Interviewer: The target is the group-specific protein from Bacillales: MITFEIDQNLLEEQVSKELSKRLEAIEHRVTFWDTKELCKQTNMSLNFIKETFFYDPRFPKYRVGTKWLFPAKECEQFLITWLKEQSRG

The starting nanobody, numbered sequentially, is: DVQLVESGGGLVQPGGSLRLSCVASGFTFSDYFMGWVRQAPGKGLEWVSEIMDEDFITYADSVKGRFAISRDNAKNTLYLQMNRLKPEDTAVYYCARGEPYKPGFDYAGQGTQVTVSS

Computed backbone of the complex, before any changes:
Amino acid sequence: MITFEIDQNLLEEQVSKELSKRLEAIEHRVTFWDTKELCKQTNMSLNFIKETFFYDPRFPKYRVGTKWLFPAKECEQFLITWLKEQSRG
Amino acid sequence: DVQLVESGGGLVQPGGSLRLSCVASGFTFSDYFMGWVRQAPGKGLEWVSEIMDEDFITYADSVKGRFAISRDNAKNTLYLQMNRLKPEDTAVYYCARGEPYKPGFDYAGQGTQVTVSS
Repeated sequence: MITFEIDQNLLEEQVSKELSKRLEAIEHRVTFWDTKELCKQTNMSLNFIKETFFYDPRFPKYRVGTKWLFPAKECEQFLITWLKEQSRG
Repeated sequence: DVQLVESGGGLVQPGGSLRLSCVASGFTFSDYFMGWVRQAPGKGLEWVSEIMDEDFITYADSVKGRFAISRDNAKNTLYLQMNRLKPEDTAVYYCARGEPYKPGFDYAGQGTQVTVSS
């Protein structure tokens, strides 16, 4: 009787620990991209980005101190729109 | 007033190296893209490289792997390390400044001559 309840609590604790570990891994997703993350998320070089959309007025980019930051969700939405425009050519 | 003063040019043999410097004044250096453009004899301007910070550096394909751009914001100085120089690299090299939200450069220095010849 008591051994079953103890086993259930240990199982719940182990599941909770594993969920927390996986959530920590997911939390490496960031709300804002830096320059390195922009390249990683787009699979594009900085040369290509600067030549194509970096200066597009719709591209969400912000200077904070000495760094560029790019809001991830807005960038993803811009990139979908921008890519559709490129496929017309 | 904005001033960009280049130095470090000269005559070098093919395969040699030079390091260009550019001292900037009259603006907040760290706020701007900095870069190098060059003009070969009888040719138009060619963009060479641009830097905002150590994680935001771009190169023309013709110099990638041979040239290294860097900046020292504490000294208001831009650098270009040029290695494995070729005769095609012969040009006047200009230090240039770019506004962070607009393409292109809005100021350039008077240039320094680089001549690669045997």

Designer: All structures and binding outcomes here are computed predictions, not measurements.

Interviewer: Binder Asp31 makes a backbone hydrogen bond to target Arg63, and binder Pro100 rests on target Trp68. What do D31W and P100F do?

Designer: They are predicted to diminish binding. The mutant has no reliable pose, so contacts cannot show whether either larger ring is responsible.

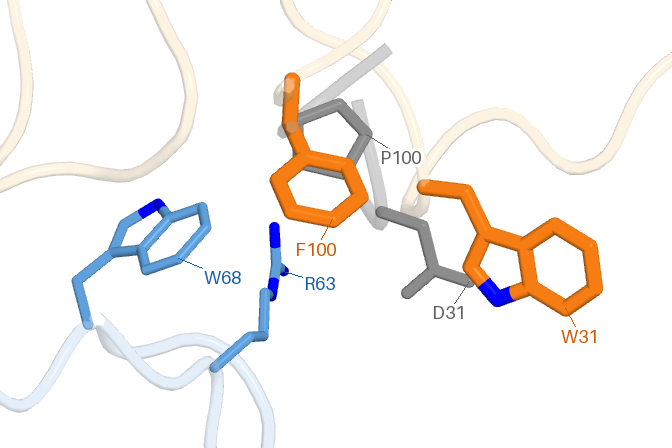
D31W and P100F near target Arg63 and Trp68, with old side chains gray, new ones orange and target residues blue. Only one of the repeated predictions is pictured each time, with dashes for its possible hydrogen bonds; the description keeps to bonds found in a majority of the models.

Interviewer: Binder Phe56 sits among target Thr35, Leu46, Lys50, Phe54 and Trp68, while binder Thr58 touches target Leu46 and Asn47. What about F56I with T58V?

Designer: Binding is predicted to diminish, and the pose is uncertain. Isoleucine may fill that largely hydrophobic patch poorly, or threonine's hydroxyl may be missed.

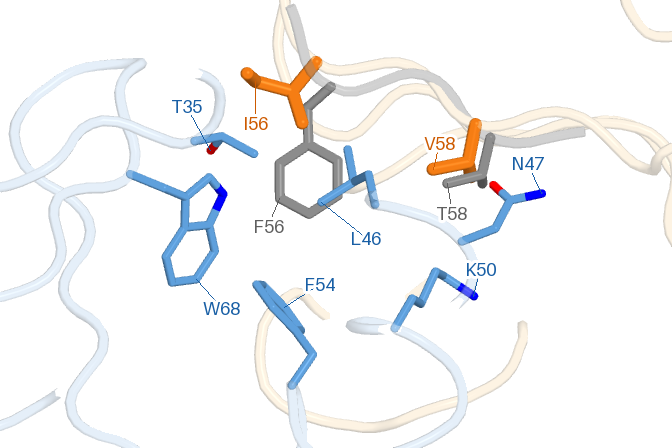
F56I and T58V near target Leu46, Asn47, Phe54 and Trp68.

Interviewer: Suppose D31W, beside target Arg63, comes with E50Q, where binder Glu50 forms a salt bridge with target Lys50.

Designer: Predicted binding is about the same, so the starting design stays. Trp31 keeps the backbone bond and leans on target Arg63, as binder Tyr101 now does, while Gln50 hydrogen-bonds to target Lys50. This tolerance hints that P100F caused the earlier loss.

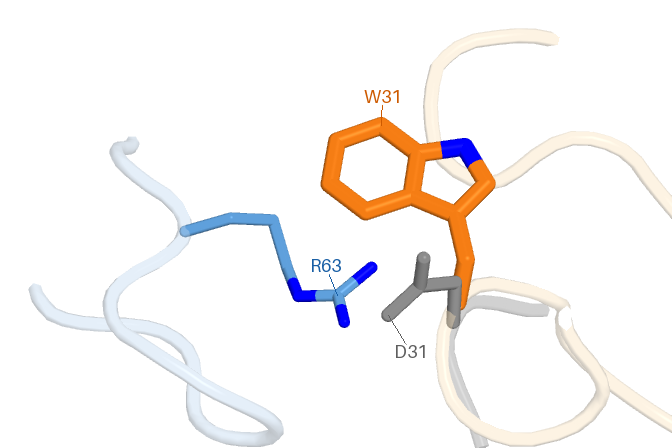
D31W beside target Arg63.

Interviewer: And F56Q with T58H, at the hydrophobic patch and neighbouring target Asn47?

Designer: That pair is predicted to diminish binding greatly. No dependable pose emerges, but burying polar groups against a greasy surface is probably costly.

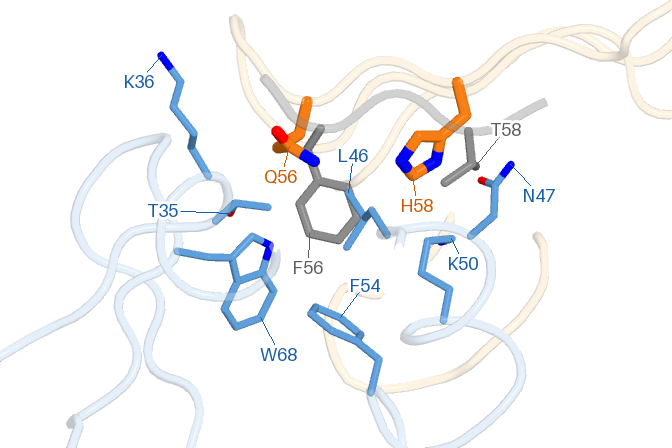
F56Q and T58H near target Leu46, Asn47, Phe54 and Trp68.

Interviewer: Take F56M in that same patch, plus P103R, where binder Pro103 lies against target Tyr55.

Designer: Binding is predicted to hold steady, and neither change is kept. Met56 retains the patch contacts except target Lys50. Arg103 still touches target Tyr55 and hydrogen-bonds to the target's Lys50 backbone, so a loss and a gain may cancel.

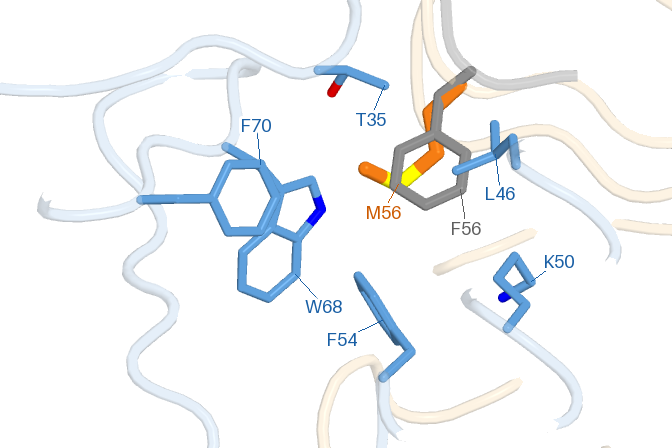
F56M among target Thr35, Leu46, Lys50, Phe54 and Trp68.

Interviewer: Binder Asp55 forms salt bridges with target Lys36 and Lys67. What if D55I accompanies F56Y in the patch?

Designer: Predicted binding diminishes sharply, with no trustworthy pose. Isoleucine cannot pair with lysines, and tyrosine's hydroxyl may fit poorly; either could matter.

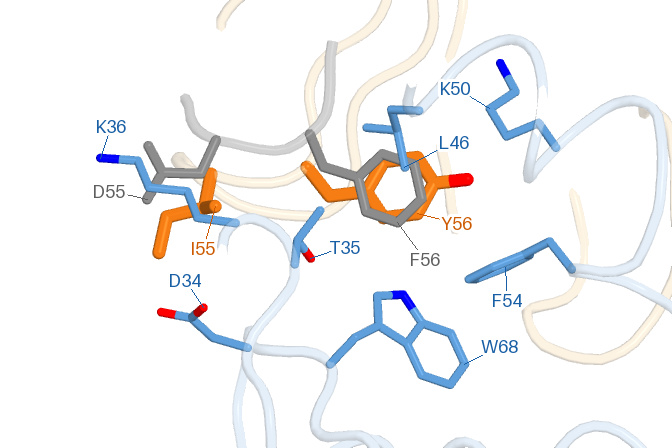
D55I and F56Y near target Thr35, Lys36, Phe54 and Trp68.

Interviewer: How about D55E at those lysines, with P100H replacing the proline on target Trp68?

Designer: These are predicted to diminish binding, again leaving the pose unclear. The negative charge survives, so glutamate's extra length or the proline's replacement may be at fault.

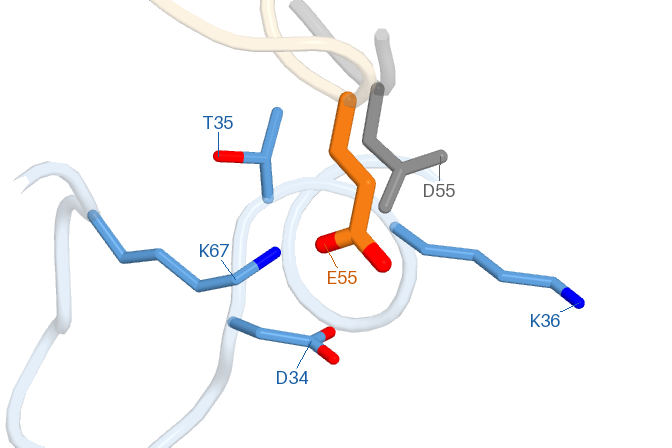
D55E near target Asp34, Thr35, Lys36 and Lys67.

Interviewer: Binder Phe33 contacts target Phe54 and Trp68. What happens with F33P and P103R, the latter facing target Tyr55?

Designer: Together they are predicted to boost binding greatly, giving the best design so far. Pro33 makes no lasting target contact, while Arg103 touches target Tyr55 and bonds to the target's Lys50 backbone. Binder Met52 shifts from target Arg63 to Phe54, and binder Asp53 gains a salt bridge with target Lys67. Removing the aromatic ring may let its neighbours settle differently, though neither change is isolated.

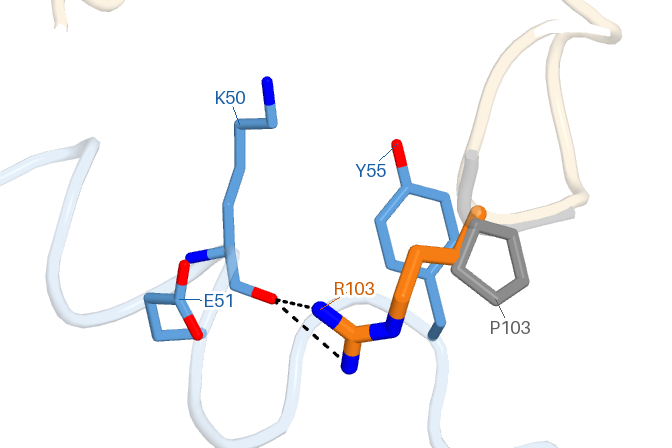
P103R near target Lys50, Glu51 and Tyr55.

Interviewer: From there, consider D53G, at that salt bridge, and Y59F, where binder Tyr59 makes a backbone hydrogen bond to target Asn47.

Designer: The pair is predicted to boost binding, and both changes carry forward. Phe59 keeps the bond, while Gly53 only grazes the target. Binder Met52 trades packing against target Trp68 for Lys50 and gains backbone bonds to target Arg63 and Trp68. Binder Asp55 loses target Lys36. Glycine's flexibility may allow a backbone fit worth more than the lost salt bridges.

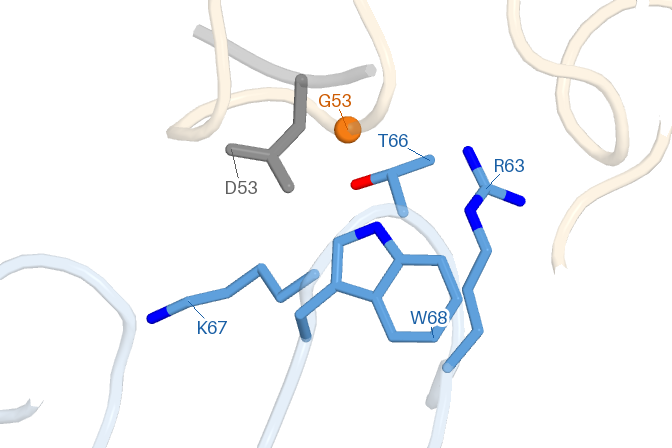
D53G near target Arg63, Thr66, Lys67 and Trp68.

Interviewer: Binder Met52 now lies against target Lys50 and Phe54. What about M52F, with F59Y beside target Asn47?

Designer: Binding is predicted to diminish steeply. Tyr59 keeps its backbone bond, but Phe52 lies on target Arg63 and Trp68 without methionine's backbone bonds to them. Binder Asp55 and Phe56 lose contacts with target Thr35. The rigid ring probably displaces the loop.

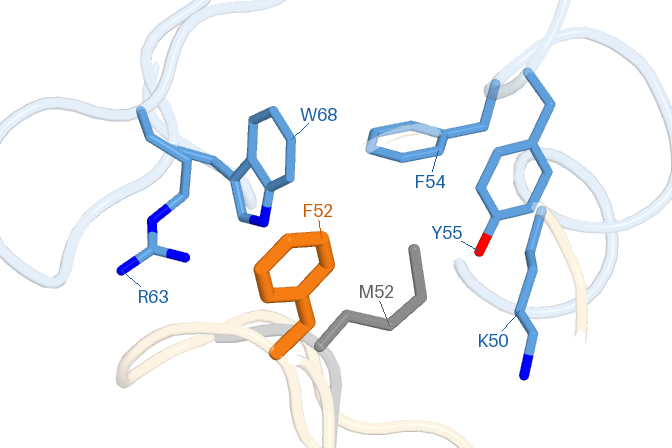
M52F near target Lys50, Phe54, Arg63 and Trp68.

Interviewer: And M52L at that site, with T58S? Binder Thr58 now touches target Leu46, Asn47 and Lys50, hydrogen-bonding to the lysine.

Designer: These changes are predicted to diminish binding. Leu52 keeps the backbone bonds but swaps target Lys50 for Trp68. Ser58 keeps only the hydrogen bond, suggesting that threonine's methyl supplies useful packing.

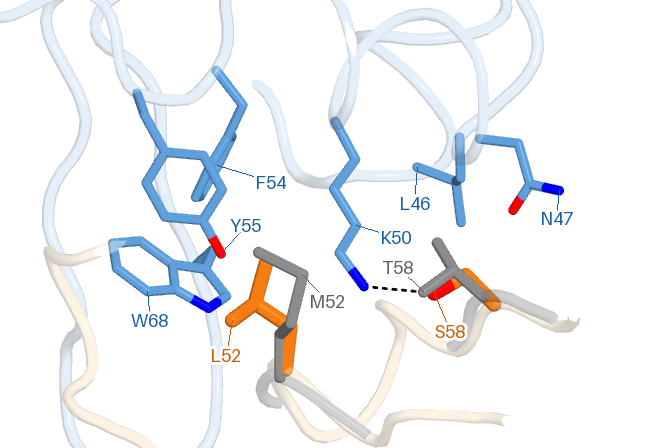
M52L and T58S near target Leu46, Lys50, Phe54 and Trp68.

Interviewer: What if F59Y, by target Asn47, joins K102R, where binder Lys102 just brushes target Tyr55?

Designer: Predicted binding is essentially unchanged, so the best design so far stands. The contacts stay the same, plausibly because one position binds through backbone and the other is peripheral.

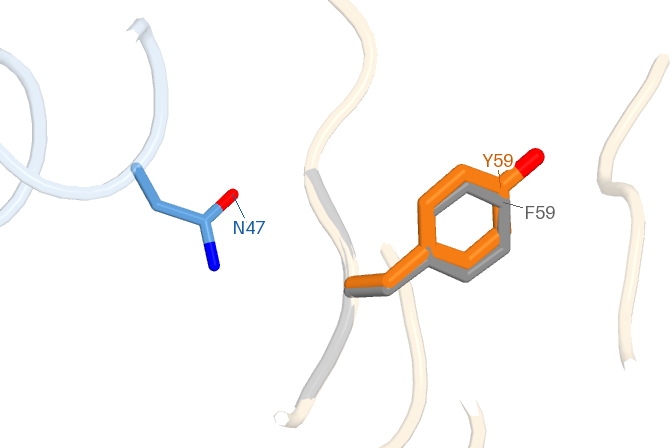
F59Y beside target Asn47.

Interviewer: Binder Glu54 hydrogen-bonds to target Thr66 and lies against it and Lys67. Binder Tyr101 touches target Lys61, Tyr62 and Trp68 and bonds to the target's Arg63 backbone. How do E54D and Y101W fare?

Designer: They are predicted to diminish binding. Asp54 keeps the hydrogen bonds but loses the packing, and Trp101 retains only target Lys61 and Trp68. Glutamate's reach and tyrosine's hydroxyl may both count.

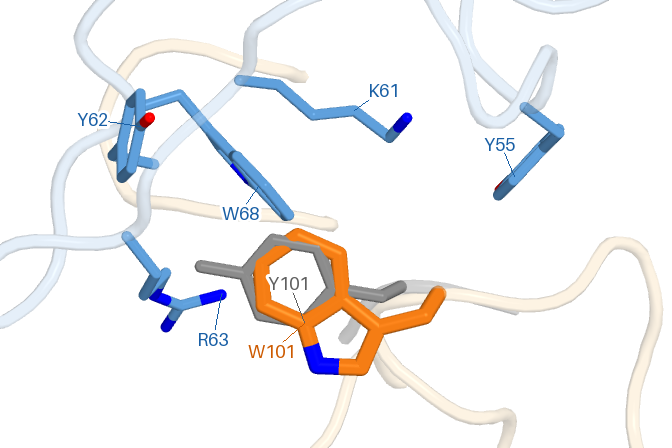
Y101W near target Lys61, Tyr62, Arg63 and Trp68.

Interviewer: Binder Phe56 and Tyr101 both touch target Trp68. What comes of F56Y with Y101A?

Designer: Predicted binding diminishes drastically, and no clear pose remains. Alanine lacks both ring and hydroxyl, but F56Y also featured in an earlier large loss, so the blame is uncertain.

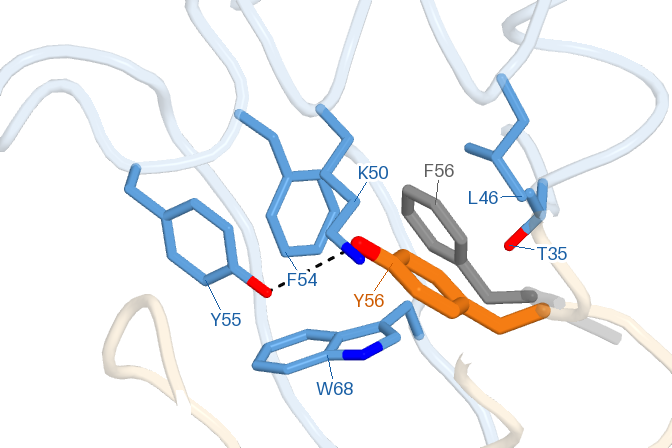
F56Y among target Thr35, Leu46, Phe54 and Trp68.

Interviewer: Binder Asp55 now hydrogen-bonds to target Thr35, near the like charge of target Asp34, and binder Ile57 skims target Leu46. What about D55S and I57G?

Designer: That mutant is predicted to diminish binding severely. Ser55 has no stable contact, Gly57 hardly reaches the target, and binder Phe56 and Tyr101 lose target Lys50 and Tyr62, respectively. Lost bonds and a looser backbone may outweigh any relief from repulsion.

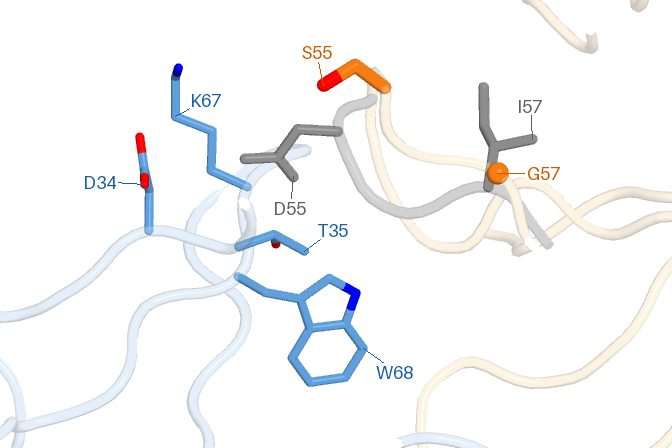
D55S and I57G near target Asp34, Thr35, Lys67 and Trp68.

Interviewer: Suppose F56M in the hydrophobic patch is paired with F59Y by target Asn47.

Designer: Binding is predicted to diminish. Tyr59 keeps its bond, Met56 again misses target Lys50, and binder Pro100 and Tyr101 lose target Arg63 and Tyr62, respectively. Since F59Y is tolerated alongside K102R, methionine is the likelier cause; P103R may have masked its cost earlier.

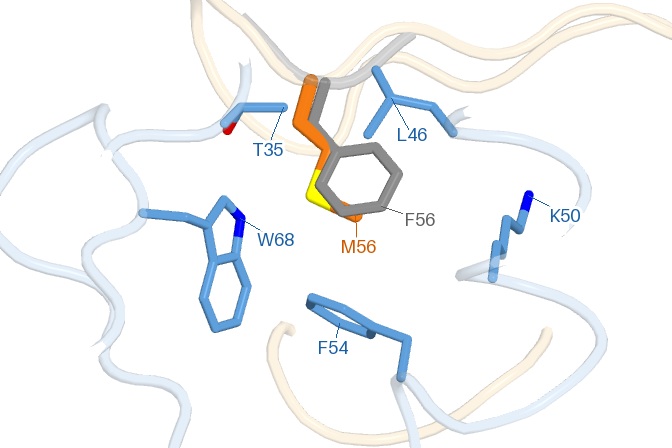
F56M near target Leu46, Lys50, Phe54 and Trp68.

Interviewer: Binder Tyr101 and Arg103 bond to the target backbone at Arg63 and Lys50. What do Y101M and R103Y do?

Designer: They are predicted to diminish binding. Met101 touches only target Lys61 and Trp68, while Tyr103 rests on target Glu51 and Tyr55, hydrogen-bonding to the glutamate. That apparently fails to replace the bonds to the target backbone.

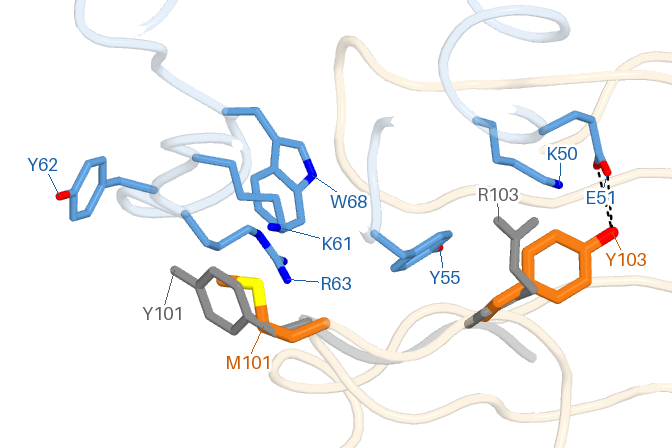
Y101M and R103Y near target Glu51, Tyr55, Lys61 and Trp68.

Interviewer: And G53A with E54Q? Binder Gly53 grazes target Arg63, Thr66 and Trp68, while binder Glu54 lies against target Thr66 and Lys67.

Designer: Predicted binding diminishes. Ala53 presses on target Lys67 and Trp68, Gln54 keeps only its backbone bond to target Thr66, and binder Met52 loses its bond to target Arg63. The methyl may crowd the loop, or the lost charge may matter beside the lysine.

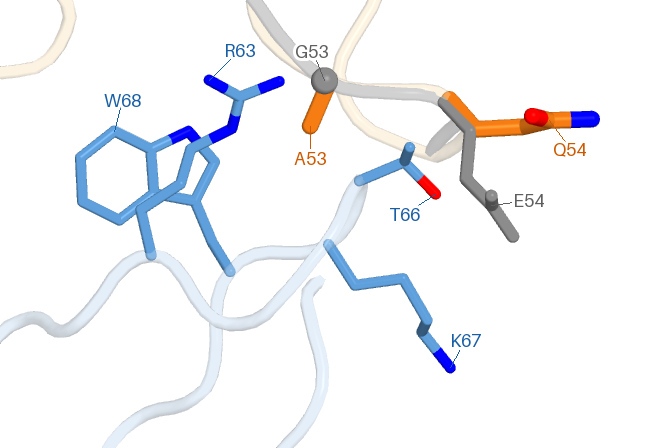
G53A and E54Q near target Arg63, Thr66, Lys67 and Trp68.

Interviewer: Which design is best overall?

Designer: The one carrying F33P, D53G, Y59F and P103R, which together are predicted to boost binding greatly over the start, with a confidently modelled interface: DVQLVESGGGLVQPGGSLRLSCVASGFTFSDYPMGWVRQAPGKGLEWVSEIMGEDFITFADSVKGRFAISRDNAKNTLYLQMNRLKPEDTAVYYCARGEPYKRGFDYAGQGTQVTVSS

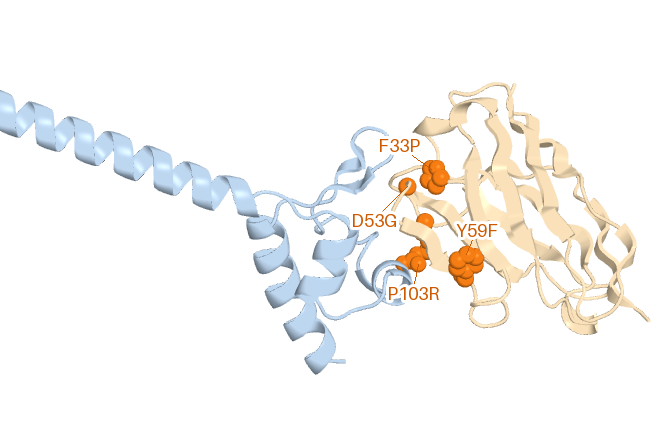
The final complex, with the target pale blue, the binder pale orange and changed side chains as orange spheres.

Interviewer: What does this target want from a binder?

Designer: The predictions favor hydrophobic packing surrounded by hydrogen bonds, many involving backbone. Binder Phe56 covers the patch around target Leu46, Phe54 and Trp68, helped by the binder's flexible Met52 and methyl-bearing Thr58. Tyrosine at binder position 101 and arginine at 103 reach the target backbone, while the binder's acidic Glu54 and Asp55 engage target Thr66 and Thr35. Compact residues appear to suit binder positions 33, 53 and 100, whereas 31, 59 and 102 seem more permissive.

Because the changes come in pairs, individual preferences remain inferences. Still, the predictions argue against polar or nonaromatic replacements for binder Phe56, a ring at 52, replacing Tyr101, or altering the acids at 54 and 55.